User: How can a nanobody grip a surface where greasy side chains, an exposed strand backbone and polar helix residues lie side by side? My target is a zinc-binding CMP/dCMP deaminase protein from Actinomycetota.

Target sequence: MHQETARDVHWLRMAIALSQQARAAGDEPFGALLVGAGGVLLAQERNSVVTDRDVSAHPELKLAVWAGRNLDPEVARLTTMYTSCENCAMCAAAMVWANLGTLVYSLSGTSLTELQGPRHTTMTIRAREIFLHTSRPVEVRGPLIEEEARAVHAGYWA

Starting nanobody: EVQLQASGGGLVQAGGSLRLSCAASGSIPLAAVAAWYRQSPGKERELVAKSKFGILTYADSVKGRFTISNDAAKNTVDLQMNSLKPEDTAVYYCNAGKLPGGDVDDPDNYVWGQGTQVTVSS

Expert: It has to cover nonpolar surface while supplying partners for the polar groups it buries. The target offers strand residues V40 to Q44 and a mostly helical patch including W66, R69, N70, L71 and V75. All structures and changes in binding here come from computation, not experiment. Numbering is sequential along each chain, with no antibody scheme, and each candidate is compared with the incumbent, the best design so far.

User: Take I to A at position 28, G to S at 101 and D to G at 103. I28 has no steady contact, G101 hydrogen-bonds through its backbone to target L42 and W66, and D103 grazes target W66 and N70.

Expert: Predicted affinity falls sharply, and no reliable pose emerges. Serine may disturb the close backbone approach at 101, though the three effects cannot be separated.

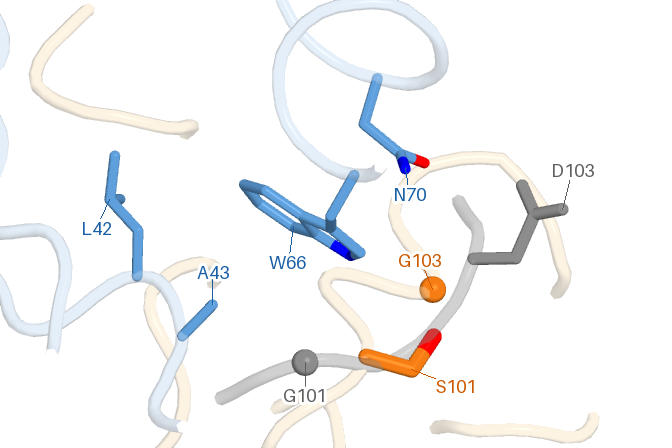
G to S at position 101 and D to G at 103, old side chains gray and new orange, with target L42, A43, W66 and N70 in blue. In every panel, a dashed line is a polar contact in that particular model; a bond that most other predictions lack is treated as absent in the text.

User: What about P to L at position 29, A to V at 31 and V to Y at 104? P29 rests on target V40, A31 brushes it, and V104 meets target N70 through packing and a backbone hydrogen bond.

Expert: This candidate is a far poorer predicted binder, with no dependable placement. All three side chains grow, so crowding is plausible.

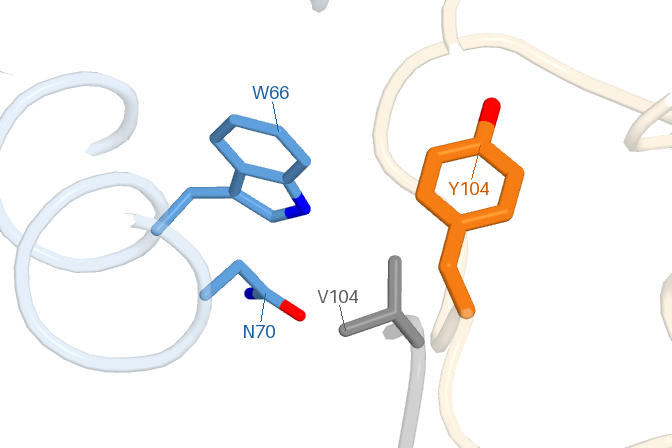
V to Y at position 104, beside target W66 and N70.

User: And L to F at position 99, in CDR3? The leucine lies against target W66.

Expert: The replacement is predicted to be tolerated, without displacing the incumbent. F99 also contacts target W66, while binder G101 loses its hydrogen bond to that residue. Either hydrophobic side chain seems able to cover the indole.

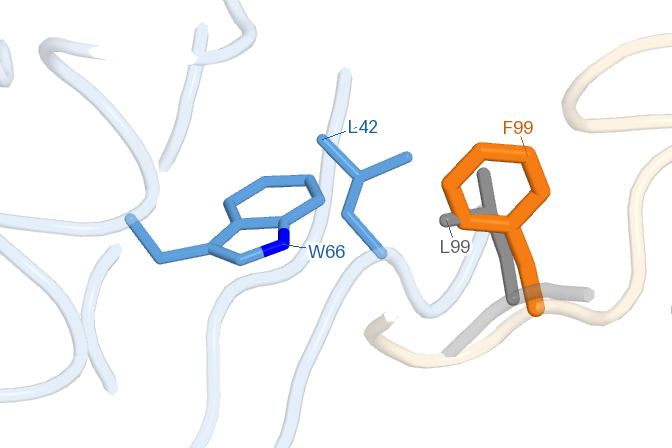
L to F at position 99, with target L42 and W66.

User: What does A to G at position 31 do? This CDR1 alanine only skims target V40.

Expert: Predicted binding is reduced, and the pose becomes uncertain. So faint a contact explains little; glycine may make the loop more flexible and costlier to order.

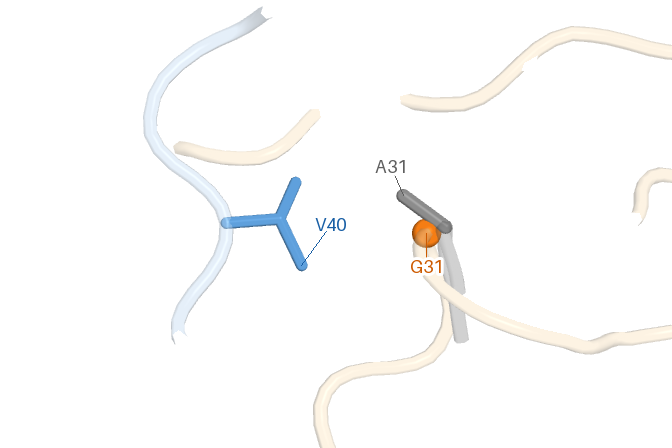
A to G at position 31, near target V40.

User: How about P to I at position 29, where the ring sits on target V40?

Expert: It is predicted to weaken binding greatly, leaving no trustworthy pose. Isoleucine is also nonpolar, so proline's compact shape or its restraint on the backbone probably matters.

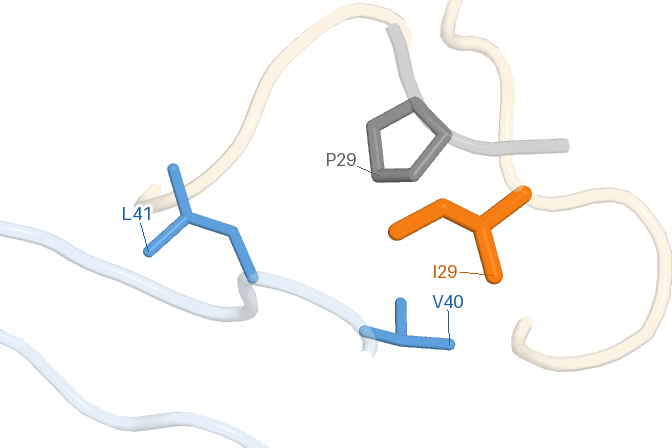
P to I at position 29, with target V40 and L41.

User: Consider G to E at position 101, G to R at 102 and D to Q at 103. Both glycine backbones bond to target W66, G101 also pairs with target L42, and D103 makes only glancing contact.

Expert: Together they are predicted to be severely damaging, and the complex is poorly defined. Long, charged side chains may not fit a turn lying so close to the target.

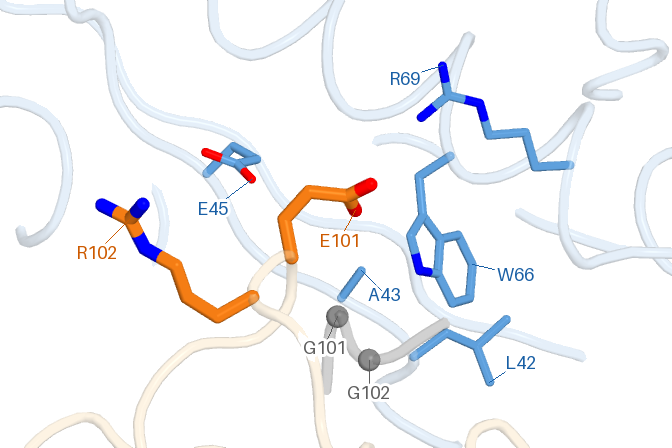
G to E at position 101 and G to R at 102, with target L42, A43, E45, W66 and R69.

User: What of P to W at position 29, A to I at 32 and V to T at 104? P29 contacts target V40, A32 grazes target V40 and L42, and V104 lies on target N70.

Expert: Predicted affinity drops steeply, with no convincing pose. Extra bulk in CDR1 could be responsible, as could the added polarity at 104.

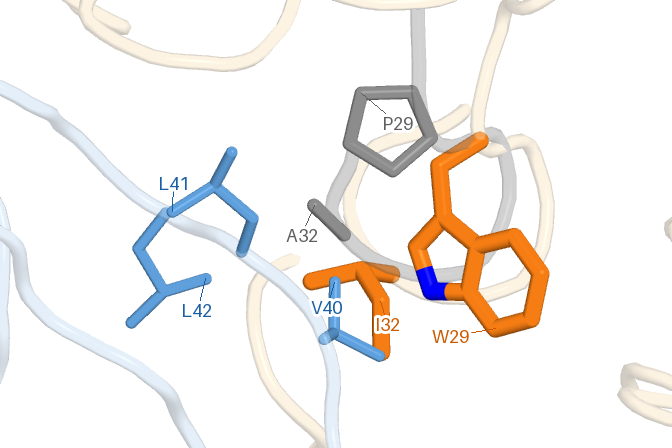
P to W at position 29 and A to I at 32, with target V40, L41 and L42.

User: Suppose we take F to M at position 53. This CDR2 ring nestles against target L42, L71 and V75.

Expert: Predicted binding is greatly reduced, and the binder has no clear placement. Flexible methionine probably cannot cover those three aliphatic side chains as a broad, rigid ring does.

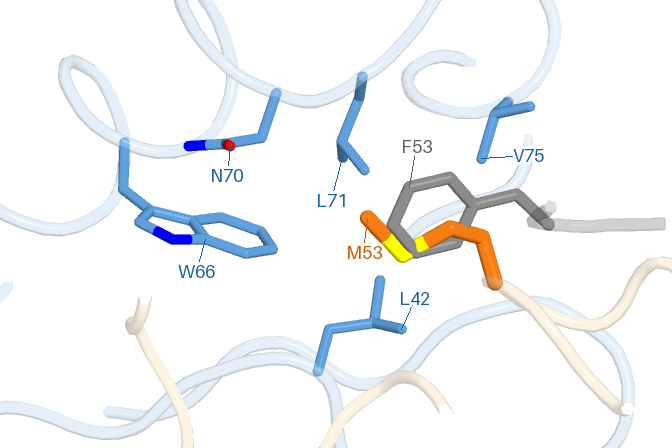
F to M at position 53, among target L42, W66, N70, L71 and V75.

User: And G to Y at position 102, whose backbone bonds to target W66?

Expert: That gives a much poorer predicted binder, without a reliable pose. The turn may require backbone angles that glycine adopts easily, or lack room for a side chain.

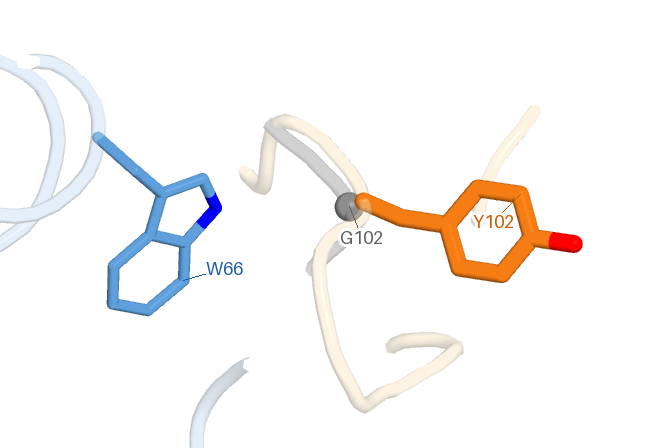
G to Y at position 102, beside target W66.

User: What happens with F to Q at position 53, the ring against target L42, L71 and V75?

Expert: This is predicted to be highly damaging, and no pose is well supported. A polar amide likely pays to shed water and gets little back from nonpolar neighbours.

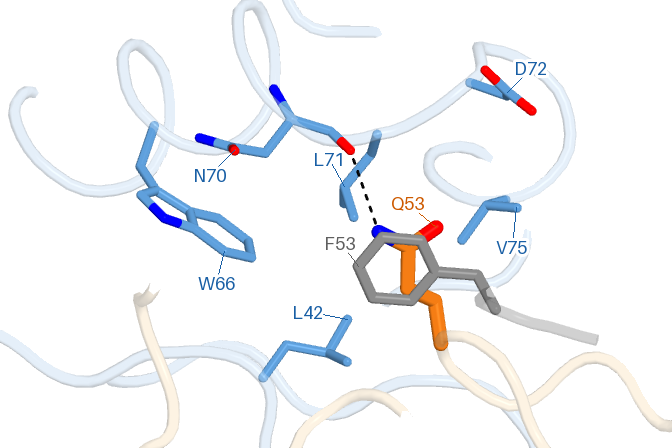
F to Q at position 53, with target residues including L42, L71, D72 and V75.

User: Take I to Y at position 55, P to H at 100 and V to T at 104. I55 brushes target D72, P100 sits against target L41, A43 and Q44, and V104 meets target N70.

Expert: Predicted affinity falls a long way, and the arrangement is uncertain. Losing proline's fit against the strand is a reasonable suspect, but that replacement is not isolated.

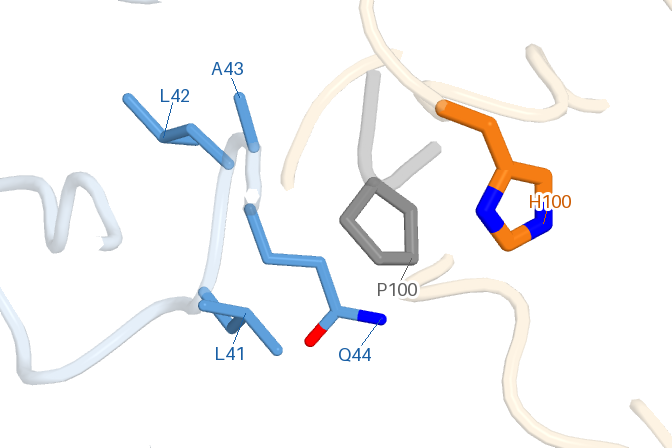
P to H at position 100, laid onto the earlier design's pose, with target L41, L42, A43 and Q44.

User: How does V to F at position 104 fare? The valine touches target N70 and bonds to it through the backbone.

Expert: It is predicted to strengthen binding, and this candidate becomes the incumbent. F104 keeps both interactions and also reaches target W66, so added aromatic packing probably helps. Elsewhere, binder I55 settles against target D72, and binder L99 against target L42.

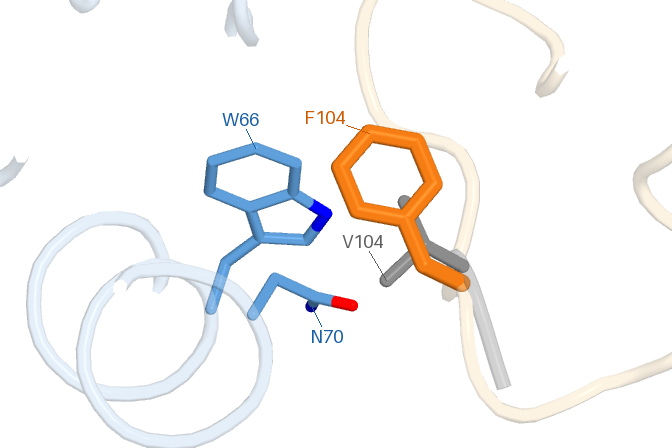
V to F at position 104, with target W66 and N70.

User: What about L to W at position 99, G to Y at 101 and D to W at 103? L99 now contacts target L42, G101 bonds to target L42 and W66, and D103 skims target W66, R69 and N70.

Expert: The combination is predicted to weaken binding severely, with no credible pose. Three large rings may keep the CDR3 backbone from reaching the strand.

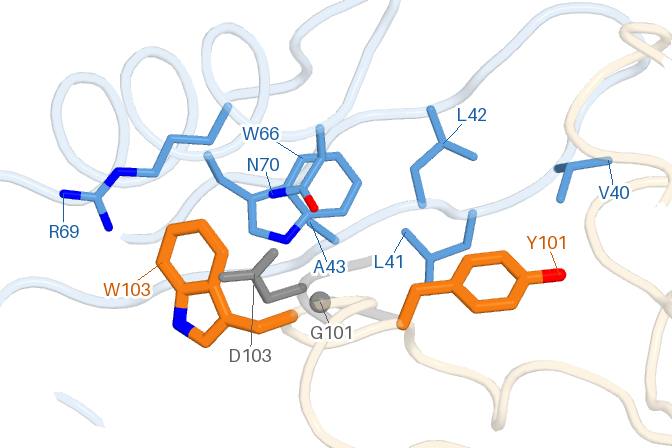
D to W at position 103 and G to Y at 101, with target residues including L42, W66, R69 and N70.

User: And D to Q at position 103 alone, given those faint contacts with target W66, R69 and N70?

Expert: Predicted binding is essentially unchanged, so the incumbent stays. Q103 hydrogen-bonds to target R69 and N70 and lies against that arginine, which also forms a salt bridge with binder D105. These polar interactions may only repay the cost of displacing water.

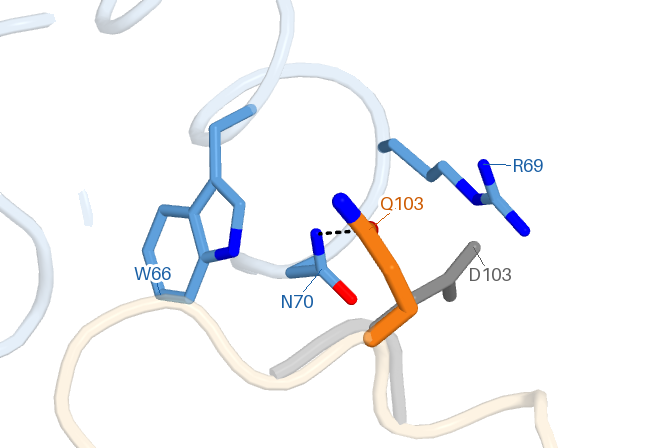
D to Q at position 103, with target W66, R69 and N70.

User: Consider P to F at position 29, G to A at 102 and D to E at 108. P29 rests on target V40, G102 bonds to target W66, and D108 has no lasting contact.

Expert: This is a far poorer predicted binder whose pose is unresolved. Positions 29 and 102 have each proved sensitive to a single replacement, so either could contribute.

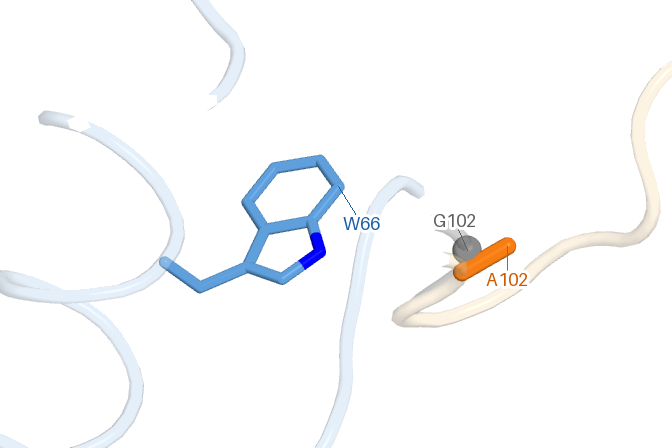
G to A at position 102, near target W66.

User: What follows from G to L at position 97, D to Q at 103 and F to V at 104? G97 has no steady contact, D103 grazes the target helix, and F104 lies on target W66 and N70, bonding to the latter.

Expert: Predicted affinity rises greatly, and all three pass into the new incumbent. Q103 hydrogen-bonds to target N70, V104 resumes its original contacts, and binder L99 gains packing against target W66. L97 makes no steady contact, so the interface does not readily explain so large a gain. Leucine might steady CDR3, but no candidate isolates it.

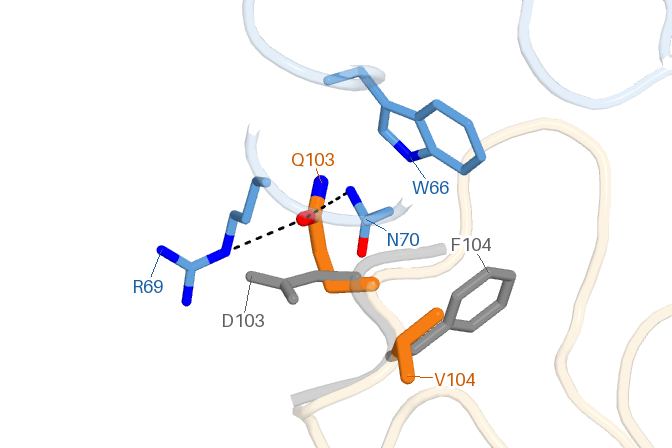
F to V at position 104 and D to Q at 103, with target W66, R69 and N70.

User: On that incumbent, what does G to A at position 102 do? Its backbone bonds to target W66.

Expert: Predicted binding is sharply reduced. The hydrogen bond survives, and binder A31 and F53 gain contact with target V40 and W66, respectively. However, binder P29 leaves target V40, and binder L99 leaves target L42 and W66. A single methyl group apparently shifts how the loops sit.

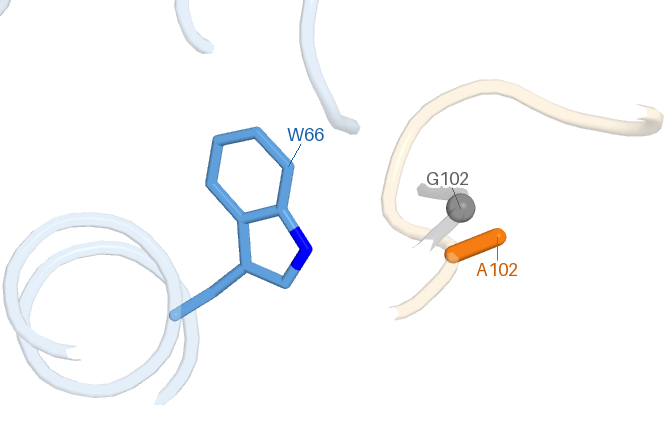
G to A at position 102, with target W66.

User: And A to I at position 32, which only brushes target V40?

Expert: It is predicted to be damaging, so alanine stays. I32 does pack against target V40, but binder L99 loses target W66. The added bulk may trade a more useful contact for a lesser one.

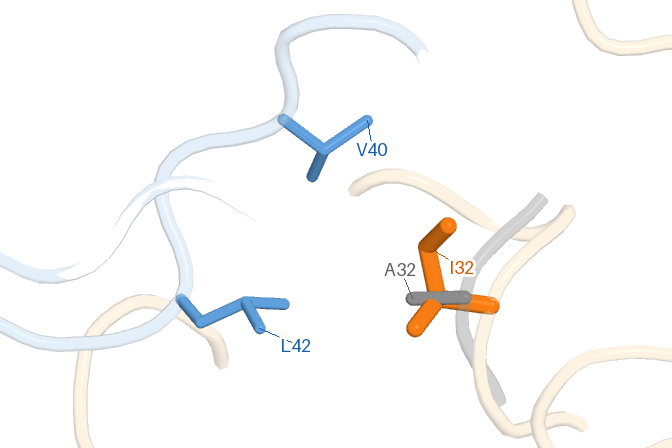
A to I at position 32, with target V40 and L42.

User: Which design comes out best, and what does this target want?

Expert: The best carries G to L at position 97 and D to Q at 103. It is a far better predicted binder than the start, with a moderately confident modelled interface.

Its sequence: EVQLQASGGGLVQAGGSLRLSCAASGSIPLAAVAAWYRQSPGKERELVAKSKFGILTYADSVKGRFTISNDAAKNTVDLQMNSLKPEDTAVYYCNALKLPGGQVDDPDNYVWGQGTQVTVSS

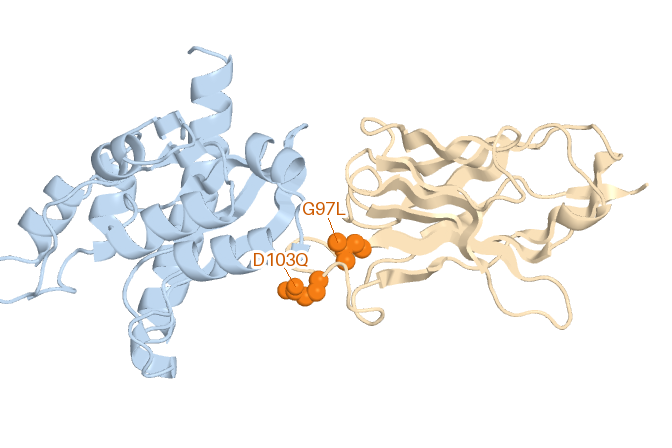
The whole final complex, target pale blue and binder pale orange, with side chains that differ from the start as orange spheres.

The predictions favor a CDR3 that brings its backbone close to the target. Binder P100 lies on target L41, A43 and Q44, binder G101 pairs with the backbone of target L42, and both G101 and G102 bond to target W66. The case for glycine at 102 is direct, whereas positions 100 and 101 change only alongside others.

Around that turn, they favor proline at 29 against target V40, phenylalanine at 53 against target L42, L71 and V75, and leucine or phenylalanine at 99 near target W66. Position 104 suits a hydrophobic residue at target N70: phenylalanine is preferred in the starting background, while the best design has valine together with L97 and Q103.

They argue against adding a side chain at 102, exchanging the ring at 53 for a flexible or polar chain, putting glycine at 31, and enlarging 29 or 32. New contacts alone do not ensure better predicted binding, especially when existing packing is lost.